Substitutions in a minibinder against a DinB family protein

The target was a DinB family protein from Bacillaceae.

Target sequence: MTKTEIIQRYVRFNQWVQSLESLSDDEWLSPIKPGKWSIAEIIAHLTYWDRYFLKERYPKIKAGARLPRSIDVHVMNQRASLYAKNGVSKKEIIKEFLETRDLMIKAIHSRTEEELDATFYDRGYPDTLRKCLISFCEHDRHHKHQIEDSLQKTPEVEEMN

Starting binder: MRSRYYLYVLLRILEAAAKRNPENREAYEELREAMESDDLERIREVLENRTINDGGVSISLSELYYGLKPDGDATEEEAREVQALRRRYLQ

Modelled complex:
Amino acid sequence: MTKTEIIQRYVRFNQWVQSLESLSDDEWLSPIKPGKWSIAEIIAHLTYWDRYFLKERYPKIKAGARLPRSIDVHVMNQRASLYAKNGVSKKEIIKEFLETRDLMIKAIHSRTEEELDATFYDRGYPDTLRKCLISFCEHDRHHKHQIEDSLQKTPEVEEMN
Amino acid sequence: MRSRYYLYVLLRILEAAAKRNPENREAYEELREAMESDDLERIREVLENRTINDGGVSISLSELYYGLKPDGDATEEEAREVQALRRRYLQ
Repeated sequence: MTKTEIIQRYVRFNQWVQSLESLSDDEWLSPIKPGKWSIAEIIAHLTYWDRYFLKERYPKIKAGARLPRSIDVHVMNQRASLYAKNGVSKKEIIKEFLETRDLMIKAIHSRTEEELDATFYDRGYPDTLRKCLISFCEHDRHHKHQIEDSLQKTPEVEEMN
Repeated sequence: MRSRYYLYVLLRILEAAAKRNPENREAYEELREAMESDDLERIREVLENRTINDGGVSISLSELYYGLKPDGDATEEEAREVQALRRRYLQ
């Protein structure tokens, strides 16, 4: 994927997230399945991981860089869930997501194609910024499908059997 | 997060599974080749269309990949199952 194509994927996903403003509070706050996150938690999750990336990983990514494990994934996900559950409005959560994604797009624009392809090492494994950004797009697509599947389902009423 | 790290973890699981059961060799080789090609569509196709055979049970690579990722959308039971599978193959 080119830099332009990656940015277009981000813009399209941002538009889709913006459309979630029309959800009812029940749709927004209910778990997408038993034991899963709500839509609110998923969008907060994406925002928190984008902020972590922009602050702690993106500035370190350059040719030959060695990025260690630097944060507990469970702690980050718990912070995002607590934020989403503590009375923050749907409008504010979506606004913070979109603002953070604007910063992501600016960060993509600021790198040359050569810099996008420079090899670095993530916990000993080779990676590039281009591959990271593409993985972020697939992560977005995965959550979009989960959310859409949840919104298309009628409420399941299990028999009292 | 959303990095190639969990693709490499999955590839290690498949490599170990292929050593134990030749039925898993094709899935391992296809994922490895797709990752080496850096072709997102090819990687997605492998994840969606290939399985790991674990003791006679077929598990989708997509389900395993997203179950390895600590993103909270796995049920408690699903997370335990994926963690047990990871331990069996990678210790």

All structures and changes in binding described here came from computation, not measurement.

1. Changing the binder's arginine 44 to glutamate was predicted to be strongly deleterious. Arg44 had formed a salt bridge with target Glu138, while lying near target Arg9 and Arg141. The variant could not be placed reliably, perhaps because reversing the charge turned that bridge into a repulsion.

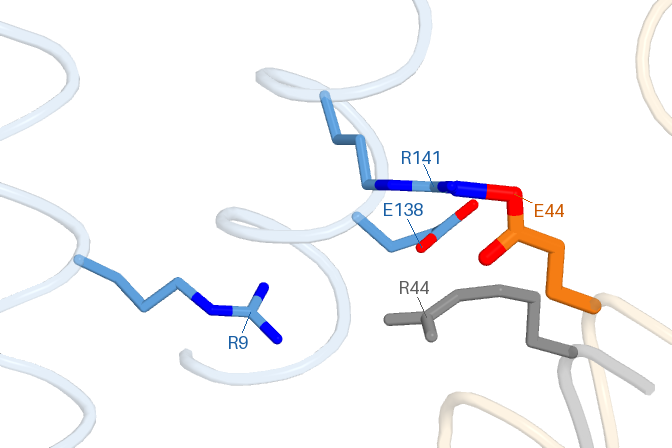
Arginine 44 to glutamate, with the old side chain gray, the new one orange, and target Arg9, Glu138 and Arg141 blue. The close-ups each come from a single predicted structure, whose polar contacts are dashed; only those that persist from model to model count as bonds in the text.

2. For serine 3 to phenylalanine, the predicted effect was sharply negative. Ser3, in a loop, had only grazed target Asp122, Arg123, Asp127 and Ser135. No dependable complex emerged, suggesting too little room for a ring among these polar neighbors.

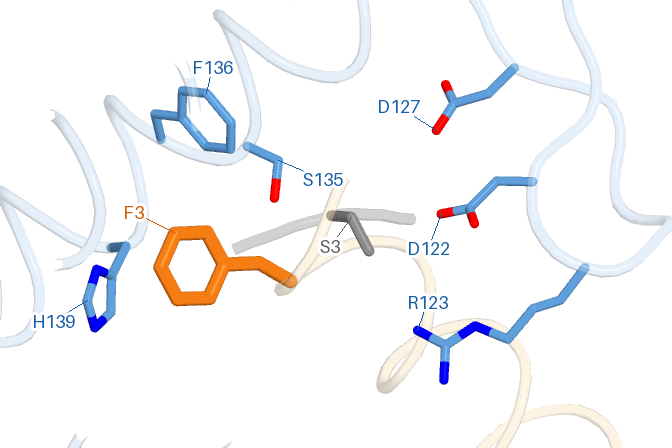
Serine 3 to phenylalanine, near target Asp122, Arg123, Asp127 and Ser135.

3. The substitution of leucine 40 to phenylalanine was predicted to be beneficial. Both side chains rested against target Ile134 and Glu138 from the binder's third helix, so the broader ring may have covered the same patch more fully. This variant became the incumbent.

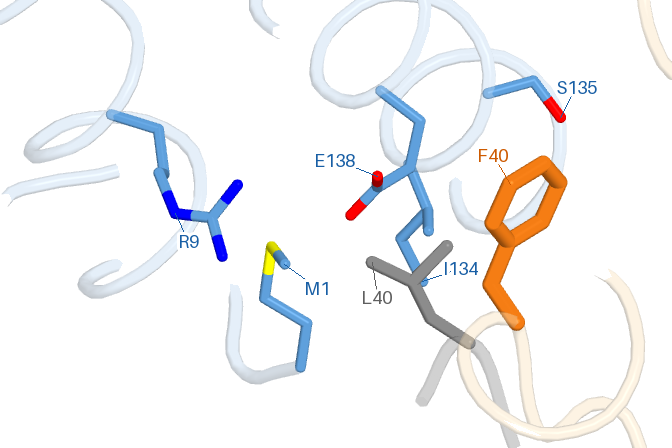
Leucine 40 to phenylalanine, beside target Ile134, Ser135 and Glu138.

4. Glycine 72 to proline had a negative predicted effect. Where the loop glycine had made little contact, proline met target Trp37, His45 and His143. The added contacts did not explain the setback, and the incumbent stood.

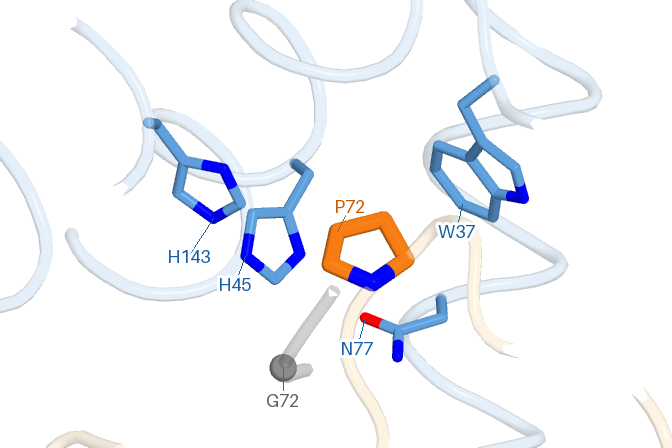
Glycine 72 to proline, with the old binder overlaid on the new pose near target Trp37, His45 and His143.

5. Together, arginine 12 to glutamate, proline 70 to glycine and aspartate 73 to serine were predicted to be neutral. Glu12 preserved the hydrogen bond to target Tyr125. Gly70 kept a backbone bond to target Asn77 but lost contact with Trp49 and Val73. Ser73 leaned on target Lys36, without the aspartate's bonds to Lys36 and Gln146. None was retained.

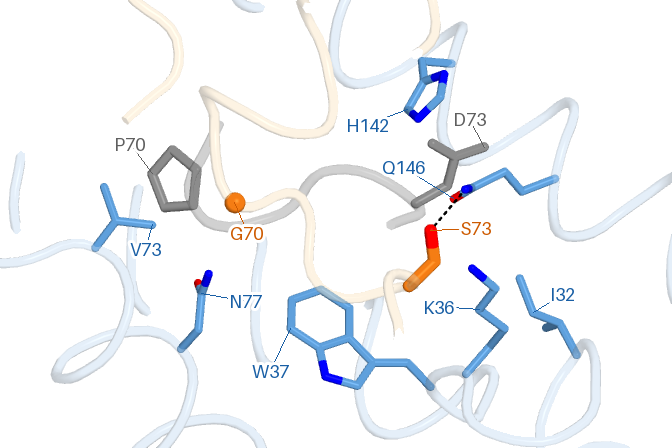
Aspartate 73 to serine and proline 70 to glycine, with target Lys36, Val73, Asn77 and Gln146.

6. Arginine 2 to lysine, aspartate 73 to lysine and threonine 75 to isoleucine were jointly predicted to be highly deleterious. Arg2 had brushed target Cys132 and Phe136, Asp73 had bonded to Lys36 and Gln146, and Thr75 had lain against Gly35 and Lys36. The binding mode became uncertain. A new positive charge near target Lys36 was one possible cause, but no substitution was isolated.

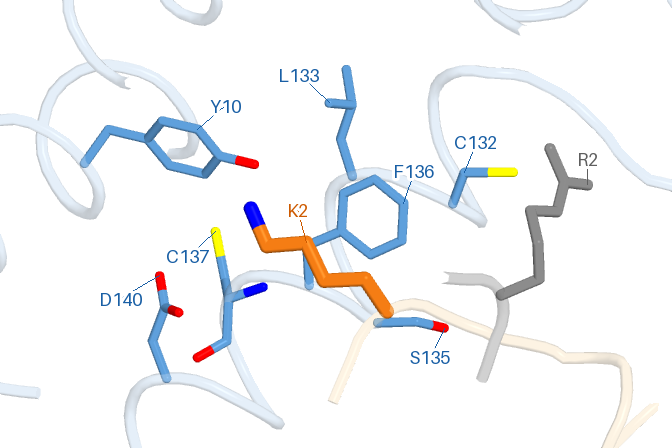
Arginine 2 to lysine, overlaid on the earlier pose near target Cys132 and Phe136.

7. With arginine 4 to methionine, the predicted effect was positive. In the first helix, Met4 kept the arginine's packing against target Asp127 and Lys131 and added a backbone hydrogen bond to Asp127. Removing a positive charge beside Lys131 probably helped, although binder Tyr8 lost its bond to target Pro126. Met4 was carried forward.

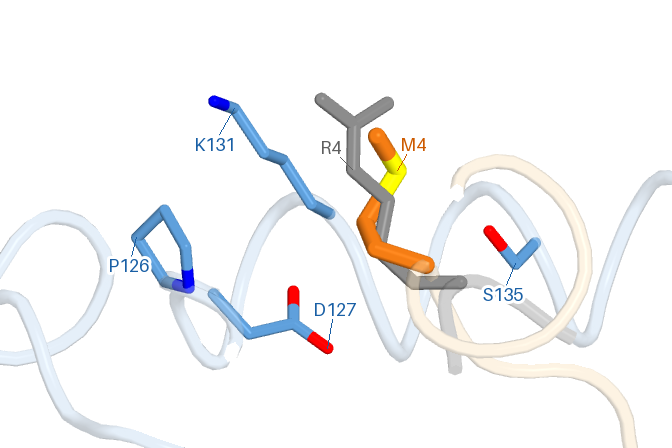
Arginine 4 to methionine, beside target Asp127 and Lys131.

8. The pairing of asparagine 24 to tyrosine with proline 70 to glycine was predicted to be deleterious. Position 24 had no lasting target contact in either form. Gly70 again kept the bond to target Asn77 and gave up Val73. The loop may have loosened, but the same glycine had been tolerated in trial 5, leaving the cause unsettled.

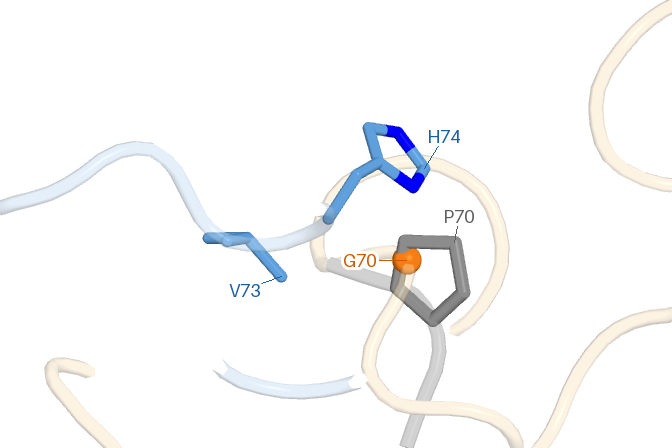
Proline 70 to glycine, near target Val73 and His74.

9. Tried alone, aspartate 73 to serine had a strongly negative predicted effect. Asp73 had hydrogen-bonded to target Gln146 and, through the backbone, to Lys36; with serine, no trustworthy arrangement was found. Given trial 5, the cost of shortening this side chain apparently depended on the rest of the binder.

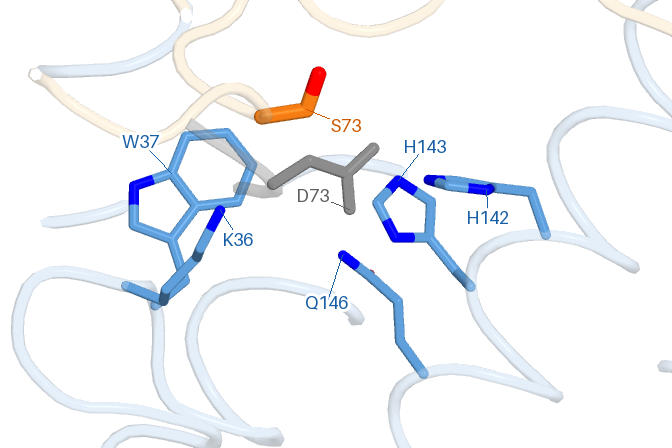
Aspartate 73 to serine, overlaid on the earlier pose near target Lys36 and Gln146.

10. For asparagine 53 to valine with lysine 69 to tyrosine, the predicted effect was positive. Neither original residue had held a steady target contact. Tyr69 now reached target Val73, offering a ring to a hydrophobic side chain, while Val53 stayed off the interface in a strand, a setting that suits valine. Either could have contributed, and both joined the incumbent.

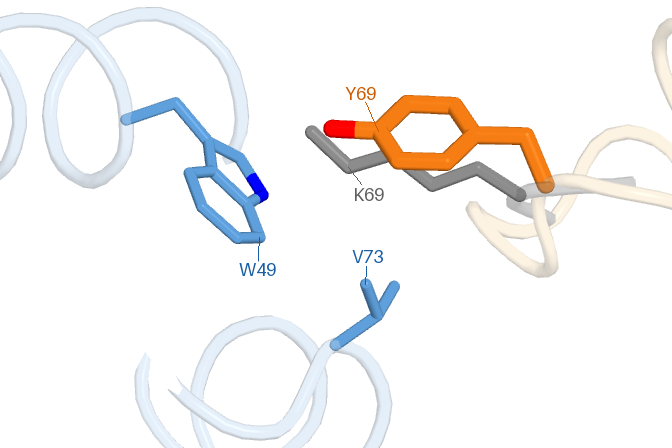
Lysine 69 to tyrosine, near target Trp49 and Val73.

11. A trial combining arginine 12 to leucine, phenylalanine 40 to tryptophan and alanine 74 to aspartate was predicted to be deleterious. Leu12 could not keep the hydrogen bond to target Tyr125. Trp40 still covered target Ile134 and Ser135 but exchanged Lys131 for Glu138. Asp74 gained a salt bridge to target Lys36, which did not rescue the combination.

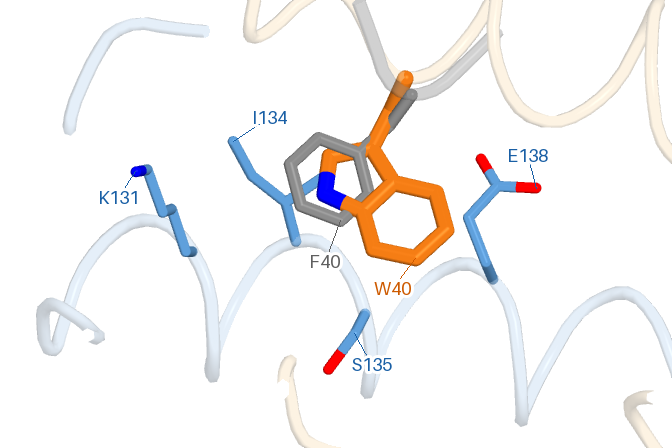
Phenylalanine 40 to tryptophan, among target Lys131, Ile134, Ser135 and Glu138.

12. Arginine 2 to proline, glycine 72 to proline and aspartate 73 to serine were together predicted to be beneficial. Pro2 touched target Ser135 and Phe136 as well as the arginine's partner, His139. Pro72 settled against target Trp37 and His45. Ser73 lost the bond to target Gln146, kept those to Lys36 and His142, and packed against His142. All three were adopted. Pro72 and Ser73 had each fared poorly alone, so they may have needed each other or other changes in the binder.

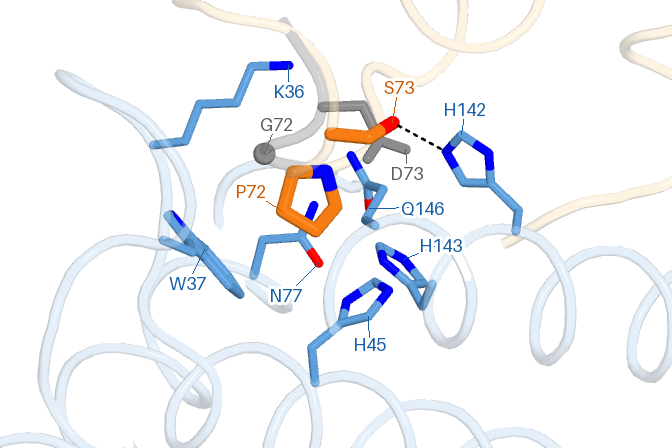
Aspartate 73 to serine and glycine 72 to proline, with target Lys36, Trp37, His45 and His142.

13. Valine 9 to glutamine was predicted to be neutral. Unlike valine, Gln9 reached target Tyr125 and hydrogen-bonded to it. The bond may merely have replaced one with water, and Val9 stayed.

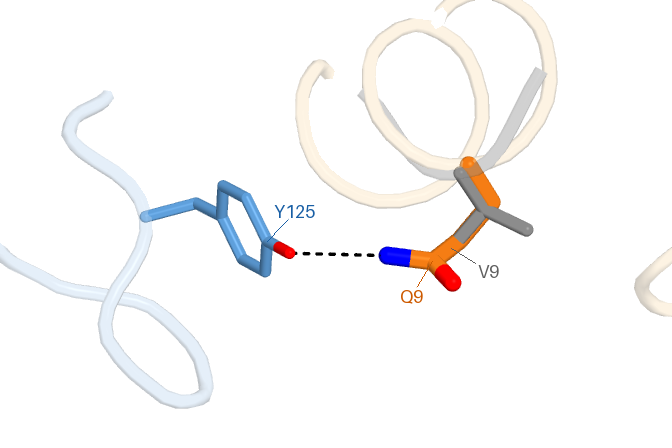
Valine 9 to glutamine, beside target Tyr125.

14. The predicted effect of glutamate 76 to proline was negligible. This position in the fifth helix went from no stable contact to skimming target Gly35. Binder Glu78 regained a salt bridge with target Lys36, but the incumbent was not displaced.

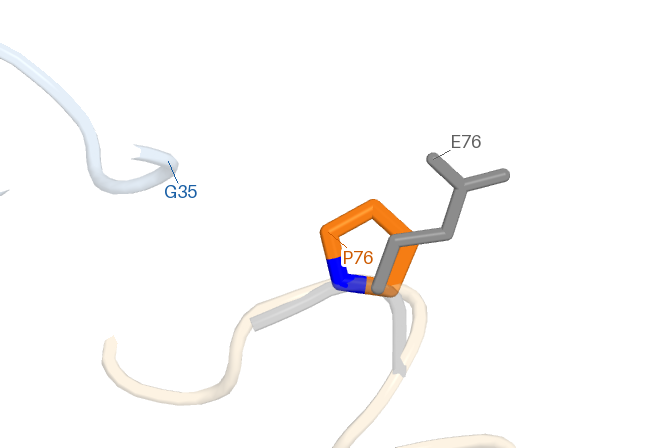
Glutamate 76 to proline, near target Gly35.

15. For proline 72 to asparagine, the predicted effect was negative. Asn72 made backbone-mediated hydrogen bonds with target Lys36 and Trp37 and touched both, but left His45. The polar contacts seemingly could not replace the proline ring's fit in this version of the loop.

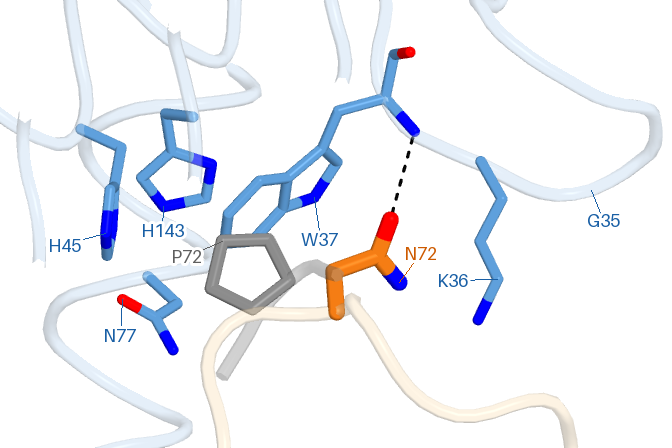
Proline 72 to asparagine, with target Lys36, Trp37 and His45.

16. Proline 72 to alanine was predicted to be deleterious. Ala72 kept target Trp37 but traded His45 for Ile42, while binder Asp71 and Ser73 lost their hydrogen bonds to target His139, His143 and His142. Proline may therefore have been positioning its neighbors, and it remained.

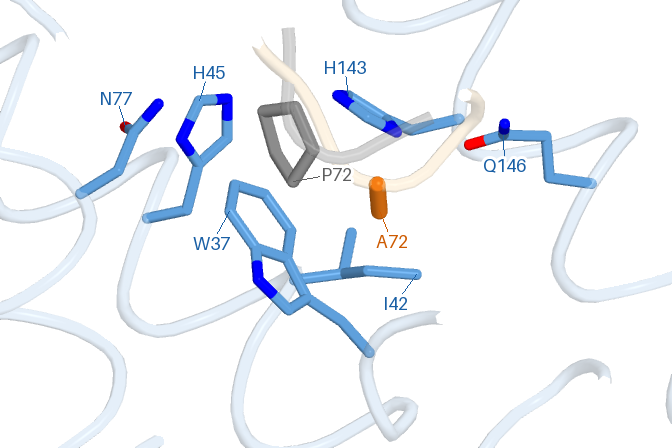
Proline 72 to alanine, with target Trp37, Ile42 and His45.

The best design was the incumbent from trial 12, carrying Pro2, Met4, Phe40, Val53, Tyr69, Pro72 and Ser73. Its predicted binding was far better than that of the starting binder, with a confidently modelled interface.

Final binder: MPSMYYLYVLLRILEAAAKRNPENREAYEELREAMESDDFERIREVLENRTIVDGGVSISLSELYYGLYPDPSATEEEAREVQALRRRYLQ

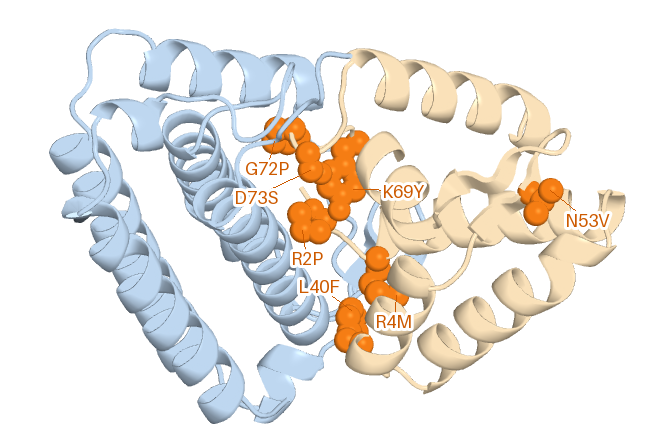
The final complex, with the target pale blue, the binder pale orange and the substituted side chains as orange spheres.

Along the binder's helices, the predictions favored uncharged methionine at 4 beside target Lys131, phenylalanine at 40 on target Ile134, and arginine at 44 facing target Glu138. Other contacts persisted without being tested: binder Tyr5 and Tyr8 on target Tyr125, Tyr66 on His142, and salt bridges from binder Asp38 and Glu48 to target Lys131 and Arg141.

In the loops, the predictions favored proline at 2 against target Phe136, a small residue at 3, and the Pro70 to Ser73 segment as a unit. There, Pro72 lay on target Trp37 and His45, flanked by hydrogen-bonding residues directed at His139, His142 and His143. They disfavored bulk at 3, negative charge at 44, asparagine or alanine in place of Pro72, and introducing Pro72 or Ser73 singly. An extra contact was not in itself enough to improve predicted binding.